A lysine on one strand of HypA, a bacterial hydrogenase maturation factor, presented its positive charge to the nanobody in this run, near a tryptophan and a partly hydrophobic stretch of helix.

Target sequence: MHEWALAEAVVEAVIKEAEKESLKEILKVKLMVGELQQVDLDVFTFSLEKLTESYNSILSMDKFIIEIEKSLLKCRVCENCWSYGQSLKELADEQTEAIHFVPEVAHVYMRCPQCGSPDFEIVKGRGLWIEYIEGEK

Starting nanobody: QVQLVESGGGLVQSGDSLRLSCTASGRISDFDLMGWYRQAPGKRRELVADILDDGNTYYADSVKGRFTISRDNTKDTVYLQMNSLKPEDTAVYYCNARNAATLMSYWGKGTQVTVSS

Computed backbone of the complex, before any changes:
Amino acid sequence: MHEWALAEAVVEAVIKEAEKESLKEILKVKLMVGELQQVDLDVFTFSLEKLTESYNSILSMDKFIIEIEKSLLKCRVCENCWSYGQSLKELADEQTEAIHFVPEVAHVYMRCPQCGSPDFEIVKGRGLWIEYIEGEK
Amino acid sequence: QVQLVESGGGLVQSGDSLRLSCTASGRISDFDLMGWYRQAPGKRRELVADILDDGNTYYADSVKGRFTISRDNTKDTVYLQMNSLKPEDTAVYYCNARNAATLMSYWGKGTQVTVSS
């Protein structure tokens, strides 16, 4: 369900942009997926495949390139920046799974590695973004 | 259609300063995140600095303390002040913006910064 809704939003955004630019053919769509965004890539790619069948030959699954975007967290107390991978070394598996489902709960389990404060923000690592669309007019 | 246009690049000597500007054809207040990236010959594009719509900033370790990102919503412009430039800062610098409503990222065409020793 979650992956299907994301795939729908992606396909809709790609088609809208292609229409706006009067593209006759879409050659490549680069997607950035935040590492803190829960996405089952197999389910997501299946959803893209099925949804692109509805858009005929202008867009197909083989046009998508998916890259995982590294997270960026920033301490509000000492302004230290770090990635989710640095924090994983100190978390139990259950806590890691909770953050994966609901990234906002990271404040419950994680601390700034420099000053120990639980007061930080997630700057990057959530969401999905269309990095670029390459096409022909 | 959003366009980002960078300016302010050039050839300078080690230790010099430059200020890059990125002007948007639309309102920069519409973007959740804007930033500067750079790409040296033969290397992958790397993040230099980000600025959020609330003014919060991030810097790569290699530029922290030397570079400052800022934004001026009234001029629809994002700046990168680069102090104490080093030869390793030589690269094409690109402006980037992300719009959460459309899921789209936008890129400028880049501006060359060359720092000689």
């Amino acid at each position: 369900m979650h992956e299907w809704a994301l795939a729908e939003a992606v396909v809709e955004a790609v088609i809208k942009e292609a229409e706006k630019e009067s593209l006759k053919e879409i050659l490549k769509v680069k997607l950035m997926v935040g590492e803190l965004q829960q996405v089952d890539l197999d389910v997501f790619t299946f959803s893209l495949e099925k949804l692109t069948e509805s858009y005929n030959s202008i867009l197909s699954m083989d046009k998508f390139i998916i890259e995982i975007e590294k997270s960026l967290l920033k301490c509000r107390v000492c302004e230290n920046c770090w990635s989710y991978g640095q924090s994983l070394k100190e978390l139990a598996d259950e806590q890691t799974e909770a953050i994966h489902f609901v990234p906002e709960v990271a404040h419950v389990y994680m601390r700034c590695p420099q000053c120990g404060s639980p007061d930080f923000e997630i700057v990057k690592g959530r969401g999905l973004w269309i990095e670029y669309i390459e096409g022909e007019k | 259609q959003v366009q980002l246009v960078e300016s302010g690049g050039g050839l300078v000597q080690s230790g010099d300063s430059l200020r890059l500007s990125c002007t948007a054809s639309g309102r920069i207040s519409d973007f959740d995140l804007m930033g500067w990236y750079r790409q040296a010959p033969g290397k992958r594009r790397e993040l230099v600095a980000d600025i959020l719509d609330d003014g919060n900033t991030y810097y790569a370790d290699s530029v922290k303390g030397r570079f400052t990102i800022s934004r001026d919503n009234t001029k629809d412009t994002v700046y990168l002040q680069m102090n104490s430039l080093k030869p390793e800062d030589t690269a094409v610098y690109y402006c980037n913006a992300r719009n959460a409503a459309t899921l789209m990222s936008y890129w400028g065409k880049g501006t060359q910064v060359t720092v000689s020793s």

Numbering is sequential along each chain, rather than by an antibody scheme. None of these binders was made or assayed; all structures and binding effects were computed.

In the starting model, binder Leu33, Tyr37 and Asp50 surrounded that lysine, target Lys124. CDR2 lay near target Leu72 and Lys74, while CDR3 crossed Trp129 and paired its backbone with Ile130.

## Trial 1: Asn56Met and Arg98Ser

The predicted outcome of Asn56Met with Arg98Ser was a large loss of binding. In CDR2, Asn56 had hydrogen-bonded to target Lys74 and Glu121; in CDR3, Arg98 had formed a salt bridge with Glu69 and lain against Trp129. Neither replacement offered equivalent chemistry, but the variant could not be placed reliably, and their effects were inseparable.

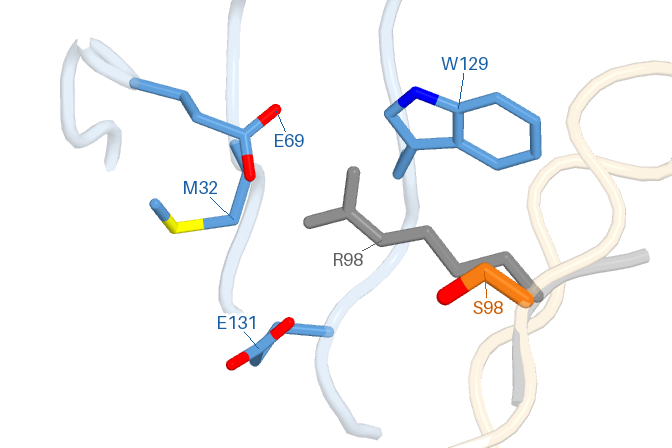
Arg98Ser overlaid on the earlier pose near target Glu69, Trp129 and Glu131, with the old side chain gray, the new one orange and target residues blue. In every panel, a dashed line is a polar contact in that particular model; the text goes by what most predictions agree on, which may be fewer bonds.

## Trial 2: Asn56Ser

With Asn56Ser alone, the binder was predicted to bind about as strongly as the parent sequence. Serine gave up both hydrogen bonds and only grazed target Lys74, so those bonds apparently contributed little. The starting sequence remained the parent.

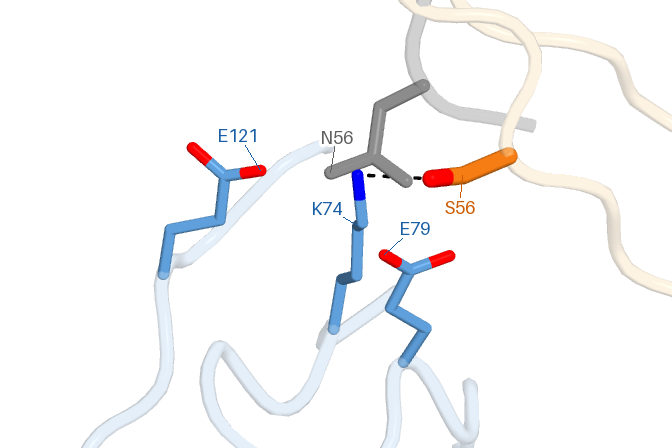
Asn56Ser with target Lys74, Glu79 and Glu121.

## Trial 3: Leu52Lys and Leu103Ile

When Leu52Lys and Leu103Ile were introduced, predicted binding was greatly weakened. Leu52 in CDR2 had only brushed target Val123, while Leu103 in CDR3 had packed against Ala9 and Ile130 and shared a backbone hydrogen bond with the latter. No dependable pose emerged. Either a positive charge near target Lys124 or branching beside the paired backbone could have been responsible.

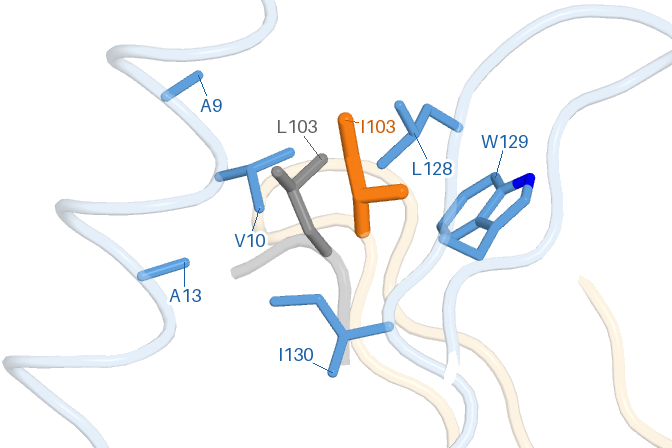
Leu103Ile overlaid on the earlier pose near target Ala9, Val10 and Ile130.

## Trial 4: Asp54Glu and Tyr58Asn

Edited by Asp54Glu and Tyr58Asn in CDR2, the binder was expected to bind less strongly. Asp54 had sat near the like charge of target Glu121; glutamate found no stable partner. Asn58 kept tyrosine's contact with target Leu72 but lost Cys81. Binder Leu33 and Tyr37 also released Lys124, and Thr57 lost its backbone bond to Lys74, suggesting a wider loosening.

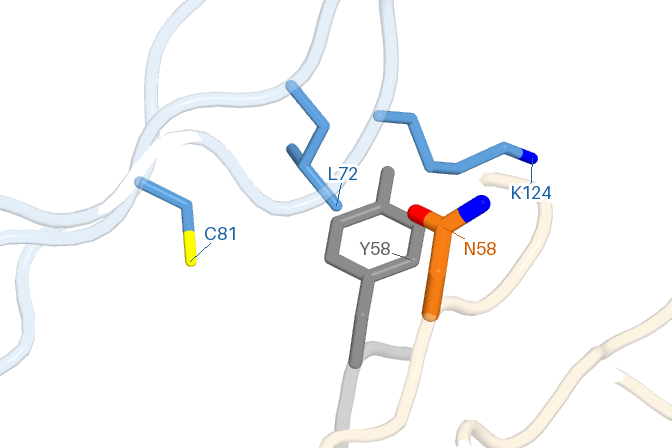
Tyr58Asn with target Leu72, Cys81 and Lys124.

## Trial 5: Leu52Lys and Arg98Gln

For Leu52Lys with Arg98Gln, the computed outcome was a large loss, with no trustworthy pose. Glutamine could not reproduce arginine's salt bridge to target Glu69. However, lysine again replaced the leucine beside target Val123, so the arginine's share remained uncertain.

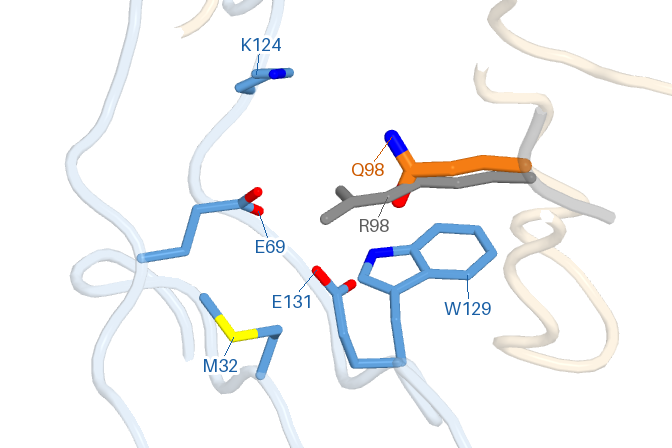
Arg98Gln overlaid on the earlier pose near target Glu69, Trp129 and Glu131.

## Trial 6: Asp50Leu and Tyr58Met

The binder carrying Asp50Leu and Tyr58Met was predicted to bind far more weakly than the parent sequence. These CDR2 substitutions removed both the charge paired with target Lys124 and the ring lying on Leu72 and Cys81. The model settled on no convincing arrangement, and either removal might have mattered.

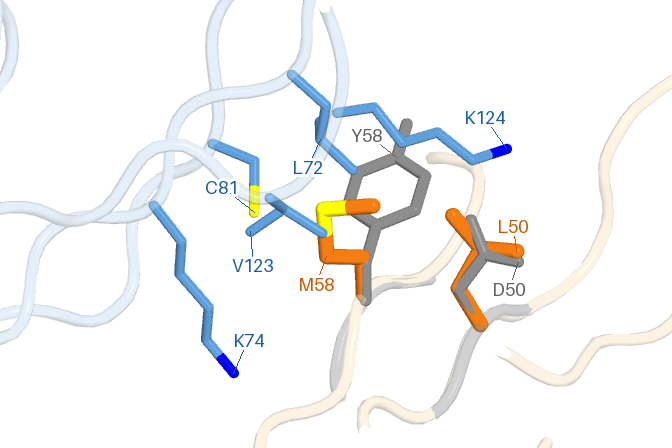
Tyr58Met and Asp50Leu overlaid on the earlier pose near target Leu72, Cys81 and Lys124.

## Trial 7: Leu103Trp

Introducing Leu103Trp left predicted binding essentially unchanged. Tryptophan kept target Ala9 and the backbone bond to Ile130, exchanging packing on Ile130 for Leu6 and Val10. Binder Ser105 lost its side-chain bond to the Ile130 backbone. There seemed to be room for bulk but no net reward, and the substitution was not kept.

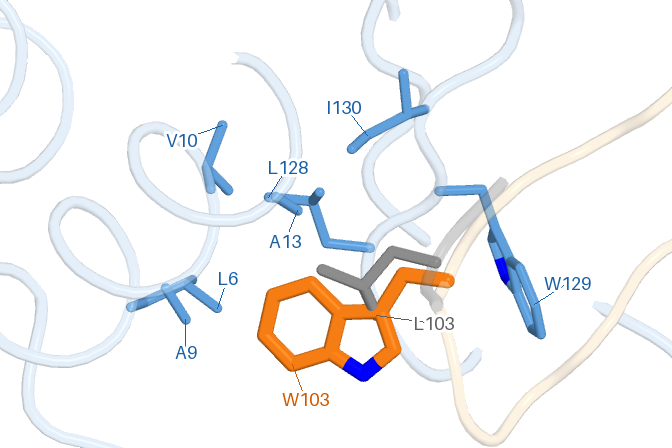
Leu103Trp with target Leu6, Ala9, Val10 and Ile130.

## Trial 8: Asn56Asp and Leu103Met

With Asn56Asp and Leu103Met, the binder was expected to bind more strongly. Asp56 replaced asparagine's hydrogen bonds with a salt bridge to target Lys74, despite the nearby negative Glu121. Met103 packed on Ala9 and Val10 rather than Ala9 and Ile130, preserving the backbone pairing, although binder Ser105 again lost its side-chain bond. Charge pairing, flexible packing or both could have helped. This variant became the parent sequence.

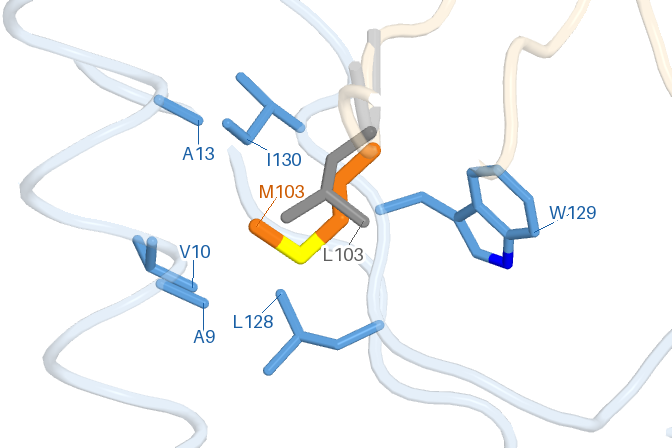
Leu103Met with target Ala9, Val10 and Ile130.

## Trial 9: Leu52Ile and Arg98Thr

The modelled outcome of Leu52Ile with Arg98Thr was a large loss of binding. Arg98 had been bridging target Glu69 and Glu131 while covering Trp129. The nanobody now adopted another pose, with Thr98 against target Phe46 and Lys50, and Ile52 skimming Trp4 and Glu8 instead of Glu121 and Val123. Every variant lacking the arginine had fared badly, suggesting an anchoring role, though each carried a second substitution.

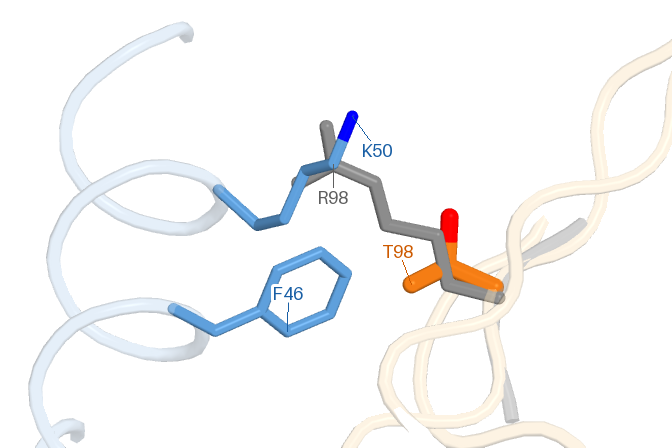
Arg98Thr near target Phe46 and Lys50, with the old binder overlaid on the new pose.

## Trial 10: Leu33Glu

Leu33Glu, in CDR1, gave a binder predicted to bind more strongly than the parent sequence. Leucine had simply rested against target Lys124; glutamate formed a salt bridge with it, the likeliest source of the gain. Binder Leu47 also packed on that lysine, and Arg98 now lay near its like charge. Binder Asp56 switched from Lys74 to Arg76, and Met104 lost Ile133. Glu33 was carried forward.

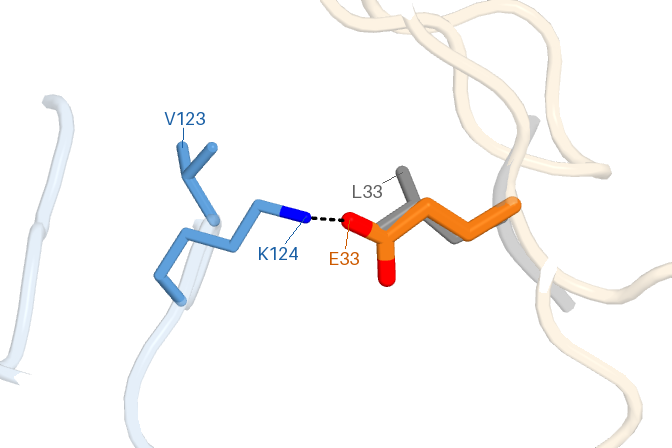
Leu33Glu with target Val123 and Lys124.

## Trial 11: Tyr58Lys and Ser105Phe

When Tyr58Lys and Ser105Phe were introduced, predicted binding fell sharply, and no reliable pose remained. Tyr58 had covered target Leu72, Cys81 and Val123, a hydrophobic patch presumably ill suited to lysine. Ser105 in CDR3 had hydrogen-bonded to Glu131 and the Ile130 backbone, and phenylalanine may have crowded that pairing.

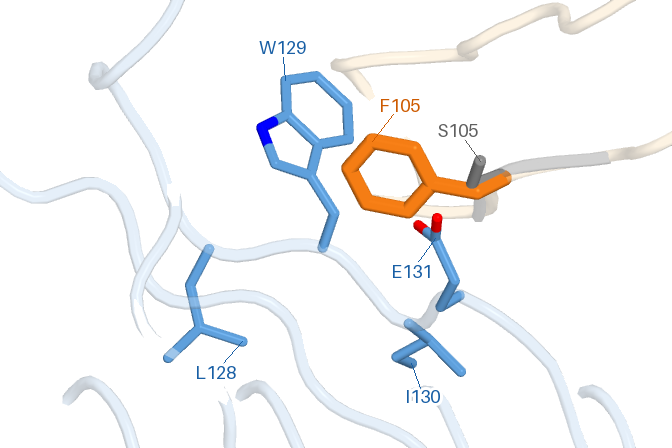
Ser105Phe overlaid on the earlier pose near target Ile130 and Glu131.

## Trial 12: Met104Phe

Edited by Met104Phe in CDR3, the binder was expected to bind about as strongly as before. The ring retained methionine's contacts with target Glu17 and Ile130 and added Ala13 and Ile133. The contacts did not explain why this brought no gain, and methionine stayed.

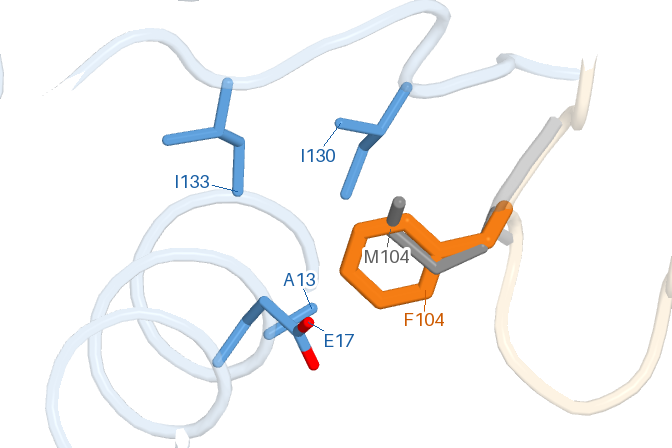
Met104Phe with target Ala13, Glu17, Ile130 and Ile133.

## Trial 13: Ala100Asp

The predicted outcome of Ala100Asp, also in CDR3, was a large loss. Alanine had packed on target Trp129, whereas aspartate made no lasting contact. Binder Arg98 lost its salt bridge to Glu69 and moved away from Lys124, and Asp50 left Val123. A carboxylate probably suited the indole surface poorly and disturbed the neighboring arginine.

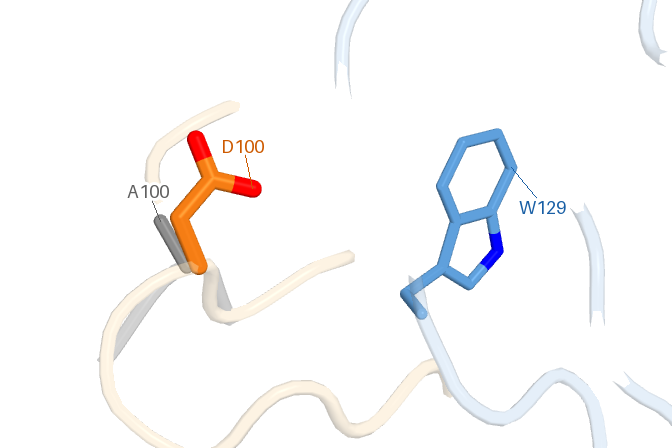
Ala100Asp with target Trp129.

## Trial 14: Asp50Phe and Thr57Tyr

With Asp50Phe and Thr57Tyr in CDR2, the binder was predicted to roughly match the parent sequence. Phe50 gave up the salt bridge to target Lys124 but packed on Leu72, Val123 and Lys124. Tyr57 kept the backbone bond to Lys74 and added a hydrogen bond to Glu79. Among other shifts, binder Tyr37 lost its bond to Lys124, and Asp56 returned from Arg76 to Lys74. Gains may have offset losses, with Glu33 still pairing with Lys124. Neither substitution was kept.

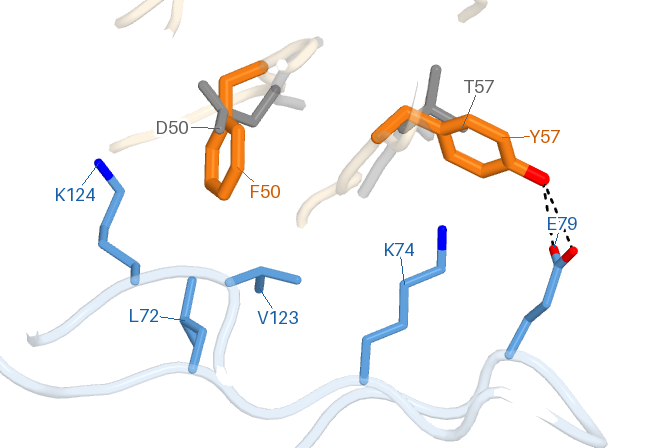
Asp50Phe and Thr57Tyr with target Leu72, Lys74, Glu79, Val123 and Lys124.

## Trial 15: Asp54Tyr and Ser105Ala

Introducing Asp54Tyr and Ser105Ala left computed binding essentially unchanged. Asp54 had scarcely reached target Arg76, and tyrosine held no consistent contact. Ala105 lost serine's hydrogen bond to Glu131 but kept the packing there and the backbone bond to Ile130, so the hydroxyl appeared dispensable. The parent sequence stood.

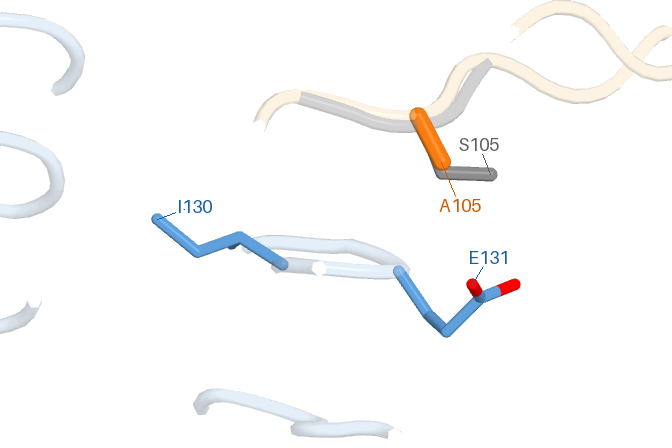
Ser105Ala with target Ile130 and Glu131.

## Trial 16: Tyr58Ser

With Tyr58Ser, the binder was expected to bind less strongly. Serine made only glancing contact with target Leu72, Lys74, Cys81 and Val123. Binder Asp56 also lost its packing on Glu121, and Trp107 its hydrogen bond to Glu131. This lone substitution supported a packing role for the tyrosine ring, consistent with the earlier paired changes there.

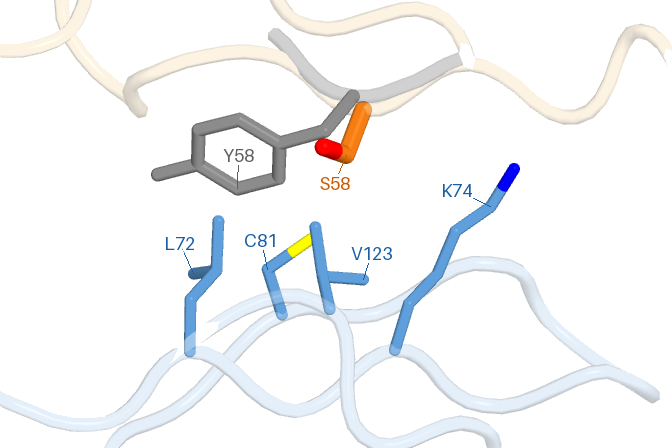
Tyr58Ser with target Leu72, Lys74, Cys81 and Val123.

## What the predictions favored

The best design came from trial 10 and carried Leu33Glu, Asn56Asp and Leu103Met. It had a confidently modelled interface and was predicted to bind far better than the start.

Final nanobody: QVQLVESGGGLVQSGDSLRLSCTASGRISDFDEMGWYRQAPGKRRELVADILDDGDTYYADSVKGRFTISRDNTKDTVYLQMNSLKPEDTAVYYCNARNAATMMSYWGKGTQVTVSS

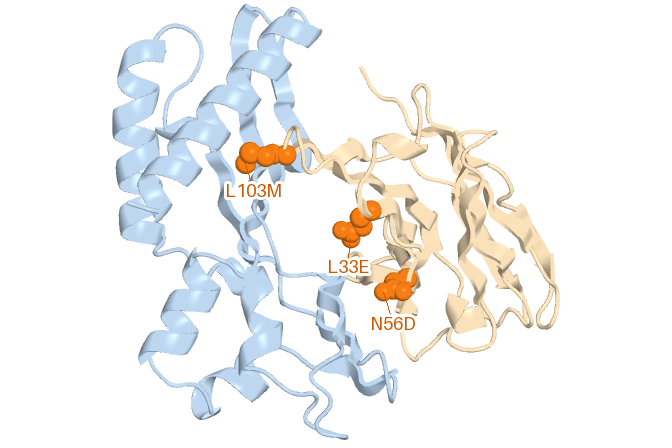
The final complex, with the target pale blue, the binder pale orange and side chains that differ from the start as orange spheres.

The predictions favored acidic partners for the target's basic residues: most clearly binder Glu33 for Lys124, and less certainly Asp56 for Lys74 or Arg76. Binder Asp50 also paired with Lys124, but phenylalanine was tolerated there alongside Glu33 and Tyr57.

They also favored keeping binder Tyr58 on target Leu72, Cys81 and Val123, small nonpolar Ala100 on Trp129, and probably Arg98 between Glu69 and Glu131. Along the backbone pairing with target Ile130, the models accepted leucine, methionine or tryptophan at binder position 103, methionine or phenylalanine at 104, and a small side chain at 105, although extra bulk at 103 or 104 earned nothing.

The clearest things to avoid were aspartate at binder position 100 and a small polar residue at 58. Replacing Arg98, or placing lysine at 52 or phenylalanine at 105, also looked unfavorable, though only paired substitutions supported those warnings.